Engineer: How does a nanobody grip a site that mixes an exposed tryptophan, charged side chains and glycine-containing loops? It has to cover greasy surface while leaving polar groups with partners. The target is a DUF397 domain-containing protein from Spongiactinospora, possibly just one domain of it.

The target sequence is: MGNNNGRIKVEVSPLGTGRWLRIWEISDPTSAGVHMSRAGFTTWLEAVKEGAFTPEEHYDLLRLNIGDLVAGARTTVVTTPASWKRFVADAEKGHFDEYTART

The starting nanobody is: QVQLQESGGGLVAAGGSLRLSCAASGNVDSIEIIGWYRQAPGKERELVASIVSFGQLLYADSVKGRFTISRDNAKNTVYLAMASLKPEDTAVYYCAAMPKDNDSDNVVDPKGYDYWGQGTQVTVSS

Predicted complex (target, then binder):
């Protein structure tokens, strides 16, 4: 079980142009996060809401293998089961819908 | 405007290595993403590897662990180091770039890339 101060955060990336979102676990002090295009995020968010995305278990943590998905271009966010459960619940409530691709 | 020129293709035996180069010229500061696509006979162009202006790398699953993309900013050149080559890596390899002012939210779709090189053939024999 992860600590209760953890959270998966989605934000417009401070890097690059405005097409990039940063996804990261705020309780991980080493996390650079994943920078993912809005289109990639849109596809992933729908999979999360449908229950079609399952994090990889790694000891007592979770690895989110995410990124832009046409040819399998992915990287990893390490998070906790508690952060993940909260993220899924918030996603189902539409909390992250504002970040999806504008087209 | 940006011009891209590939080099380094050729014939190589399976298990071998090759390094492709893509020299960029013109308004190179306008590039947000630069990388490599490949097209095998009878197939569509597919992303191989790319590098984003802020340093994040993208790799196709099929080449991850065997190919390495890198950049020399002093020479405005992107390299694709290919190792453990297989016959299925046989394709024309294209350098491609997406400029910063492109409004596409899809960074993997080749339709979002405005600049393309002429291609360089890589042939991997058994």
């Amino acid at each position: 079980m992860g600590n209760n101060n953890g959270r998966i955060k989605v934000e417009v990336s401070p890097l690059g142009t405005g097409r990039w979102l940063r996804i990261w676990e705020i309780s991980d002090p080493t996390s650079a996060g994943v920078h993912m295009s809005r289109a990639g995020f849109t596809t992933w968010l729908e999979a999360v809401k449908e229950g079609a995305f399952t994090p990889e278990e790694h000891y007592d943590l979770l690895r989110l293998n995410i990124g832009d998905l046409v040819a399998g271009a992915r990287t990893t966010v390490v998070t906790t089961p508690a952060s993940w459960k909260r993220f899924v619940a918030d996603a189902e409530k539409g909390h992250f819908d504002e970040y999806t691709a504008r087209t | 405007q940006v011009q891209l020129q590939e080099s380094g293709g050729g014939l190589v035996a399976a298990g071998g290595s090759l390094r492709l180069s893509c020299a960029a010229s013109g308004n190179v500061d306008s590039i947000e993403i630069i990388g490599w696509y490949r097209q095998a006979p009878g197939k569509e162009r597919e992303l191989v590897a790319s590098i984003v202006s802020f340093g994040q790398l993208l790799y196709a699953d099929s080449v991850k662990g065997r190919f390495t993309i890198s950049r020399d900013n002093a020479k405005n050149t992107v390299y694709l180091a290919m190792a453990s080559l297989k016959p299925e890596d046989t394709a024309v390899y294209y350098c491609a770039a997406m400029p910063k002012d492109n409004d596409s939210d899809n960074v993997v779709d080749p339709k979002g890339y405005d600049y393309w090189g002429q291609g360089t053939q890589v042939t991997v024999s058994s």

Analyst: All structures and outcomes here are computed, not measured, so any binding effect may be mistaken. Numbering runs sequentially along each chain, without an antibody scheme.

In the starting model, the binder's Glu32 and Ile33 in CDR1 and Val52 and Phe54 in CDR2 gather around the target's Trp20. CDR3 runs past the target's Arg19 toward Ser37, Arg38 and Ala39.

Engineer: What does p.Gln56Asn do in CDR2?

Analyst: It is predicted to be harmless, with no real gain, so the starting design remains the current lead. Gln56 rests against the target's His35 and hydrogen-bonds to its backbone. The shorter Asn keeps the bond but loses the packing, which suggests that packing matters little.

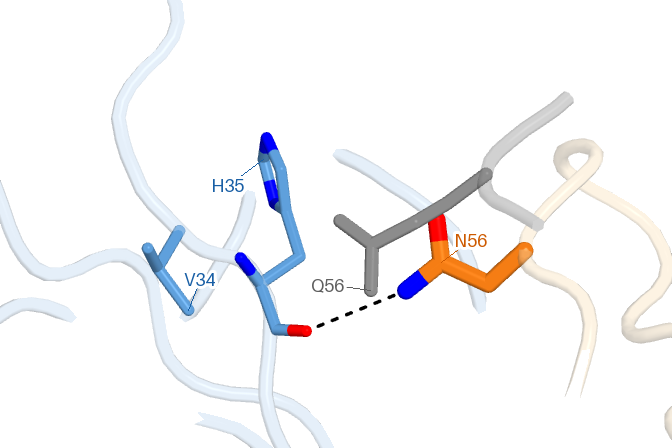
Binder substitution p.Gln56Asn beside the target's Val34 and His35, with the old side chain gray, the new one orange and target residues blue. These views use one predicted model apiece and draw its polar contacts as dashes; the text goes by what most predictions agree on, which may be fewer bonds.

Engineer: What about p.Ile33Met/p.Gln56Phe/p.Leu57Thr, across CDR1 and CDR2?

Analyst: That combination is predicted to be harmful, and it yields no trustworthy pose. In the current lead, Ile33 touches the target's Trp20, Gln56 bonds to its His35, and Leu57 has no consistent partner. Phe cannot make the amide's hydrogen bond, but any of these substitutions could be responsible.

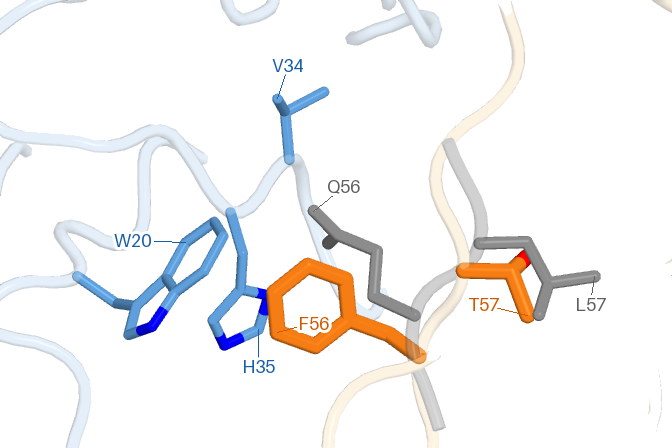
Binder substitutions p.Gln56Phe/p.Leu57Thr, with the target's Trp20, Val34 and His35.

Engineer: And p.Met98Ile/p.Asp105Leu/p.Asn106Asp in CDR3?

Analyst: The prediction is harmful, with the binder's placement uncertain. Met98 lies against the target's Arg19, and Asn106 against its Ala39. Asp105 hydrogen-bonds through its backbone to the target's Ser37 and Ala39 and forms a salt bridge with its Arg102. Leu cannot supply that charge, a plausible cost that this round does not isolate.

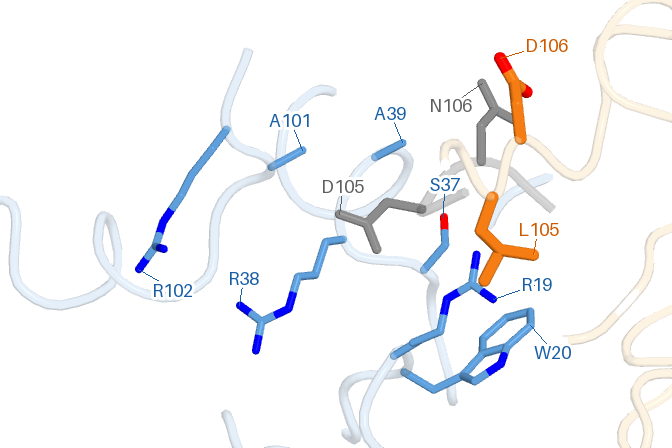
Binder substitutions p.Asp105Leu/p.Asn106Asp, with target residues including Ser37, Arg38, Ala39 and Arg102.

Engineer: How does p.Tyr59Met fare in CDR2?

Analyst: It is predicted to be helpful and becomes the current lead. Tyr59 only grazes the target's Gly72 and Ala73, whereas Met59 makes a backbone-to-backbone hydrogen bond with Gly72. The side chain's role is presumably indirect: a flexible chain in place of a rigid ring may let the backbones settle together.

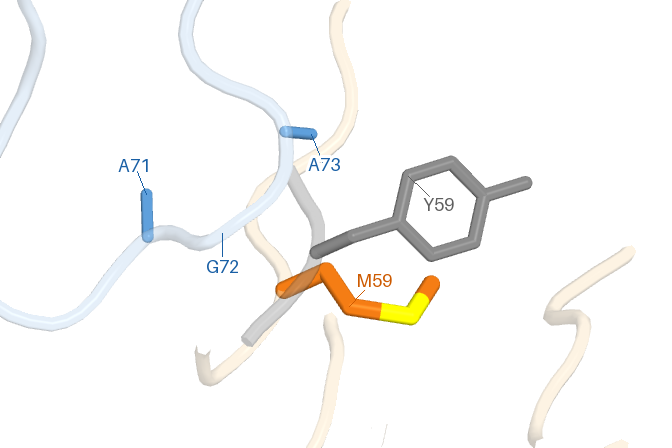
Binder substitution p.Tyr59Met beside the target's Ala71, Gly72 and Ala73.

Engineer: What happens with p.Ser50His, also in CDR2?

Analyst: This one is predicted to be harmless but no better, and is not kept. Neither Ser nor His engages the target consistently. Elsewhere, the binder's Leu58 and Val108 gain contact with the target's Leu69 and Asp68, respectively, while Met59 loses its bond to Gly72 and Asp105 its contact with the target's Ala101. These shifts may cancel out.

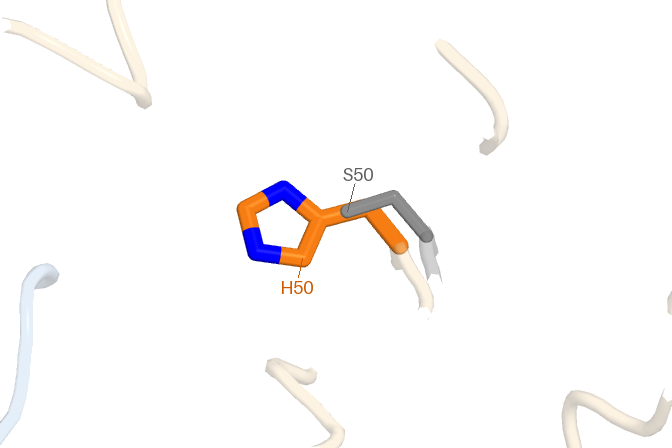
Binder substitution p.Ser50His, with no target residue near enough to be drawn.

Engineer: What of p.Leu57Thr/p.Met59Tyr/p.Asp105Tyr?

Analyst: The set is predicted to be very harmful, and no reliable complex emerges. Leu57 only skims the target's Ala73, but the other substitutions undo the Met59 gain and put a bulky ring where Asp105 fits against the target's Arg38 and Ala101. Crowding is possible, though the blame cannot be divided.

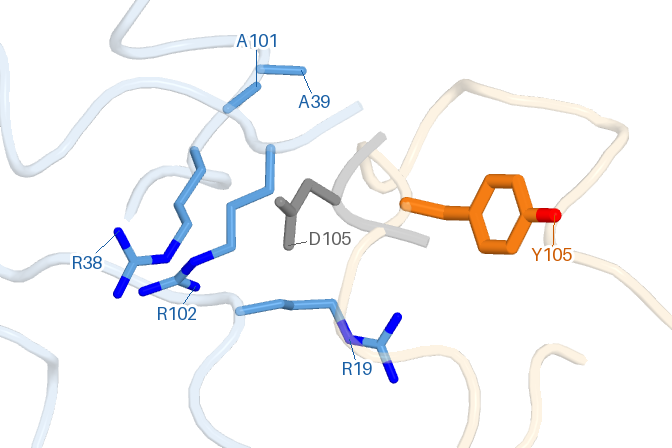
Binder substitution p.Asp105Tyr, laid onto the earlier design's pose, with the target's Arg19, Arg38, Ala39, Ala101 and Arg102.

Engineer: And p.Leu57Arg/p.Met59Tyr/p.Asn106Ser?

Analyst: Together they are predicted to be harmful. Arg57 finds no stable partner, Tyr59 lacks the backbone bond to the target's Gly72, and Ser106 only brushes the target's Ser37 and Ala39, where Asn sat against Ala39. The result fits a preference for Met59 without proving it.

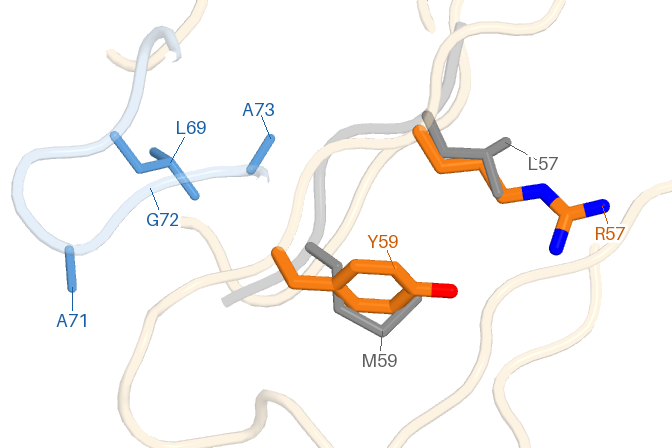
Binder substitutions p.Leu57Arg/p.Met59Tyr, with the target's Leu69, Ala71, Gly72 and Ala73.

Engineer: What does p.Phe54Arg do in CDR2?

Analyst: On its own it is predicted to be severely harmful, leaving no credible pose. Phe54 nestles among the target's Leu15, Gly16, Trp20 and His35. A flat, nonpolar ring suits that patch, whereas Arg would probably have to bury a charge with no acidic partner.

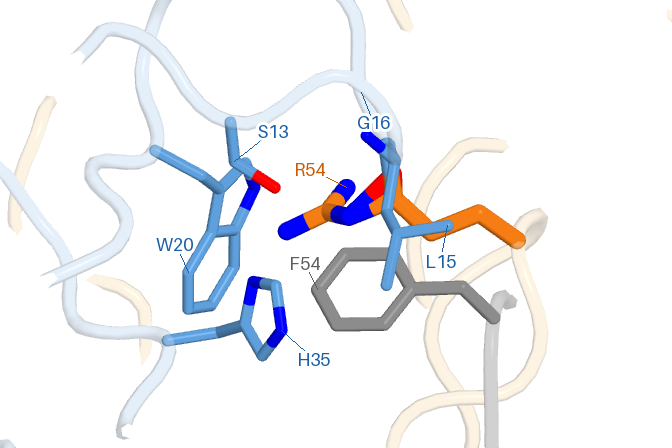
Binder substitution p.Phe54Arg among the target's Ser13, Leu15, Gly16, Trp20 and His35.

Engineer: How about p.Asp105Pro in CDR3?

Analyst: It is predicted to be strongly harmful, and the pose becomes unreliable. In the current lead, Asp105 makes backbone hydrogen bonds to the target's Ser37 and Ala39 and also bonds to the backbone of its Arg102. Proline removes the carboxylate and the backbone NH, and restricts the loop's shape. Any of those could disrupt the network.

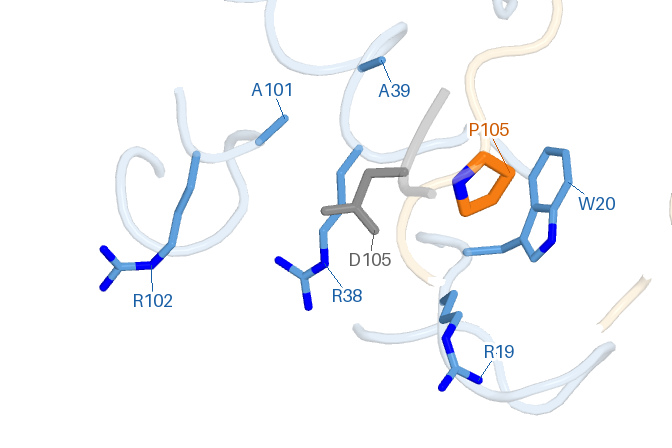
Binder substitution p.Asp105Pro, with target residues including Arg38, Ala39, Ala101 and Arg102.

Engineer: What comes of p.Val52Leu/p.Met59Asn/p.Pro99Trp, spanning CDR2 and CDR3?

Analyst: Harmful is the prediction. Leu52 still meets the target's Trp20, and Trp99 makes a backbone bond to its Arg19, which Pro hardly reached. The binder's Gln56 and Val108 also gain contacts. However, Asn59 loses the bond to the target's Gly72, and the binder's Glu32 no longer presses against Thr17. New contacts do not guarantee a better design.

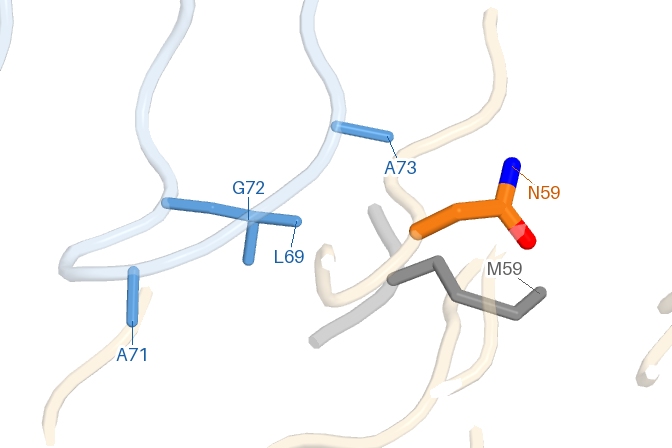
Binder substitution p.Met59Asn beside the target's Leu69, Ala71, Gly72 and Ala73.

Engineer: And p.Glu32Ile/p.Asn102Val/p.Asp103Glu, in CDR1 and CDR3?

Analyst: They are predicted to be very harmful, with no dependable placement. Glu32 hydrogen-bonds to the target's Thr17 and Trp20 and pairs with its Arg19, none of which an Ile side chain can do. The binder's Asn102 bonds to that arginine through its backbone, and Asp103 scarcely meets it. Losing Glu32 is the likeliest cause, but that is an inference.

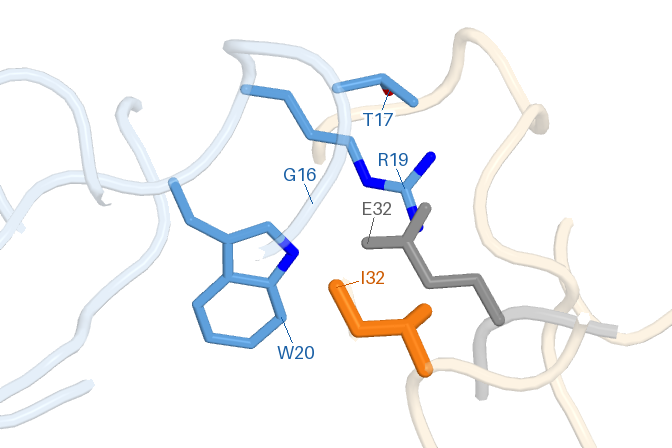
Binder substitution p.Glu32Ile beside the target's Gly16, Thr17, Arg19 and Trp20.

Engineer: What about p.Ser50His/p.Leu58Gly/p.Asn102Ser?

Analyst: This combination is predicted to be helpful, and all of it enters the current lead. His50 now lies against the target's Leu69. Gly58 lightly touches that leucine, where Leu58 skimmed the target's Asp68 and Ala73, and Ser102 keeps the backbone bond to its Arg19. The binder's Glu32 and Val108 gain packing, while Asp105 loses some.

Since His50 alone was neutral, removing the Leu58 side chain may make room for it to reach the target. A contribution from Ser102 cannot be excluded.

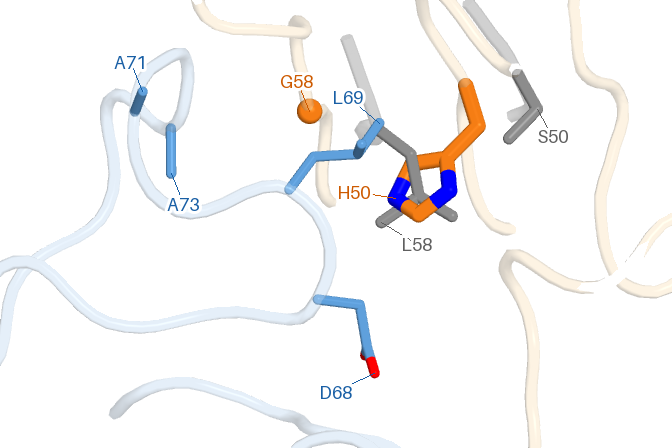
Binder substitutions p.Ser50His/p.Leu58Gly, with the target's Asp68, Leu69, Ala71 and Ala73.

Engineer: How does p.Gly58Asp/p.Asp105Glu/p.Asn106Phe turn out?

Analyst: It is predicted to be harmful. Asp58 bonds to the backbone of the target's Asp68 and touches Leu69, but the binder's His50 loses that leucine, and Glu32 and Lys64 also lose packing. Glu105 keeps the charge yet loses the bonds to the target's Ser37 and Ala39, and Phe106 loses hold of Ala39. Length may matter at binder position 105, although the other substitutions cloud that reading.

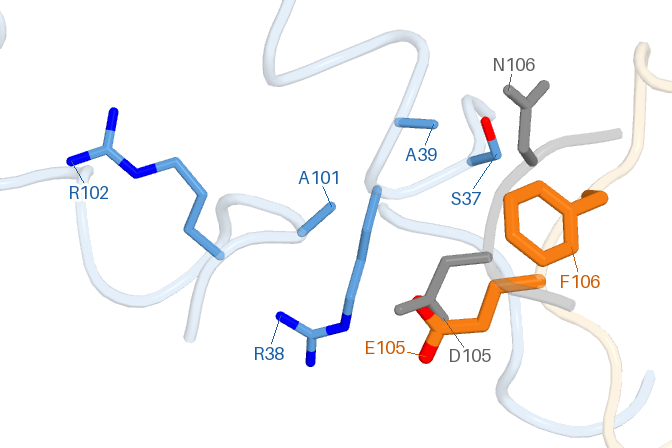
Binder substitutions p.Asp105Glu/p.Asn106Phe, with the target's Ser37, Arg38, Ala39, Ala101 and Arg102.

Engineer: And p.Val52Thr/p.Gln56Asn/p.Asn106Ser?

Analyst: These are predicted to be helpful and carry forward as the current lead. Thr52, similar in shape to Val, stays against the target's Trp20. Asn56 gives up the bond to the target's His35, and Ser106 has only a light touch on its Ser37 and Ala39. The binder's Glu32 gains a bond to the target's Thr17 backbone, but Glu32 and Pro99 lose contacts with Arg19, and Val107 with Ser37. The contacts do not explain the gain well.

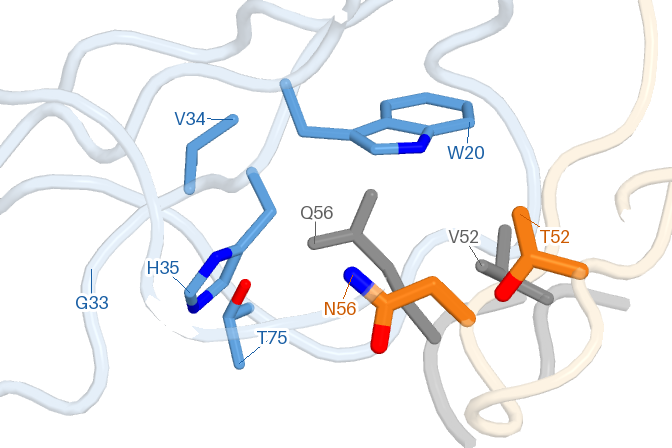
Binder substitutions p.Val52Thr/p.Gln56Asn, with target residues including Trp20, Val34 and His35.

Engineer: What does p.Met59Tyr do in this setting?

Analyst: The reversal is predicted to be harmful. Met59 now sits against the target's Ala71 and Gly72, with a backbone bond to Ala71. Tyr bonds to the target's Val70 instead and loses that packing, and the binder's Lys64 also leaves Ala71. The ring seems to fit this loop less well than Met does.

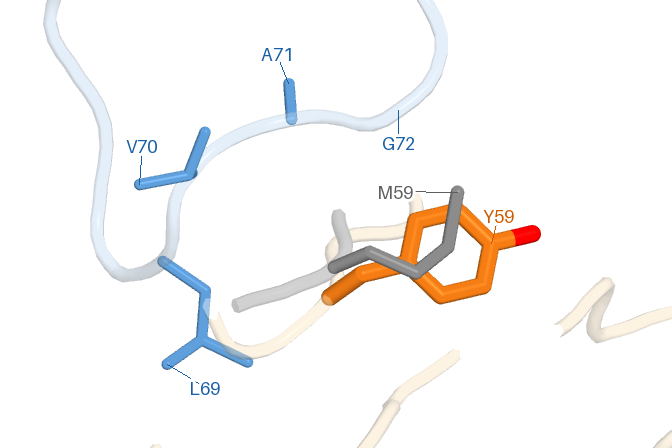
Binder substitution p.Met59Tyr beside the target's Leu69, Val70, Ala71 and Gly72.

Engineer: What about p.Phe54Gln/p.Met59Trp/p.Ser102Tyr?

Analyst: A very harmful effect is predicted, with no convincing pose. Gln54 puts a polar amide where Phe covered the target's Leu15, Gly16 and Trp20. Trp59 brings a large ring to the target's Ala71, and Tyr102 adds bulk where Ser bonded to its Arg19. The Phe54 and Met59 changes echo earlier losses, but their shares are unknown.

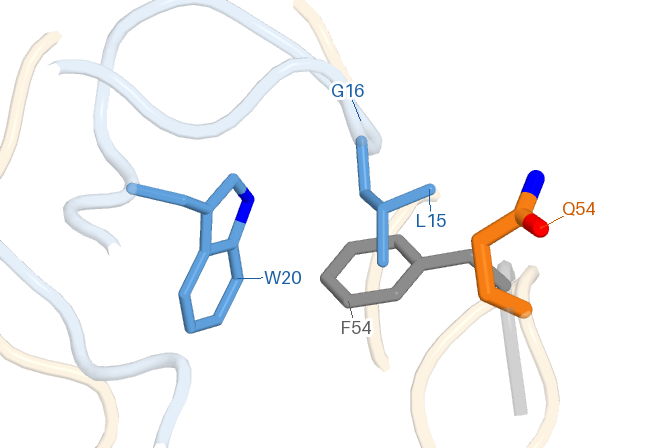
Binder substitution p.Phe54Gln, laid onto the earlier design's pose, with the target's Leu15, Gly16 and Trp20.

Engineer: Which design comes out best overall?

Analyst: The current lead, carrying p.Ser50His/p.Val52Thr/p.Gln56Asn/p.Leu58Gly/p.Tyr59Met/p.Asn102Ser/p.Asn106Ser. It is predicted to be far better than the start, with a confidently modelled interface.

Its sequence is: QVQLQESGGGLVAAGGSLRLSCAASGNVDSIEIIGWYRQAPGKERELVAHITSFGNLGMADSVKGRFTISRDNAKNTVYLAMASLKPEDTAVYYCAAMPKDSDSDSVVDPKGYDYWGQGTQVTVSS

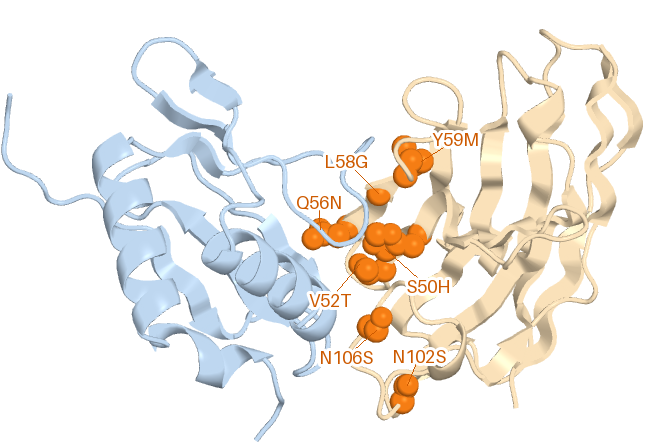
The whole final complex, with the target pale blue, the binder pale orange and side chains that differ from the start as orange spheres.

Engineer: So what does this target want from a binder?

Analyst: The predictions favor a nonpolar ring at binder position 54, covering the target's Leu15, Gly16 and Trp20, with Ile33, Thr52 and Val107 also around that tryptophan. They favor acids at two anchors: Glu32 for the target's Thr17, Arg19 and Trp20, and Asp105 for its Ser37 to Ala39 stretch and Arg102. The binder's CDR3 backbone at positions 100, 102 and 104 holds the target's Arg19.

Along the target's Leu69 to Gly72 loop, they favor flexible Met59 and the pairing of His50 with tiny Gly58, supported by framework Leu47 and Lys64. Binder position 56 tolerates a shorter amide.

The clearest things to avoid are Arg at 54, Pro at 105 and Tyr at 59. Other replacements of Phe54, Asp105 or Glu32 also look risky, though that evidence comes only from combined substitutions.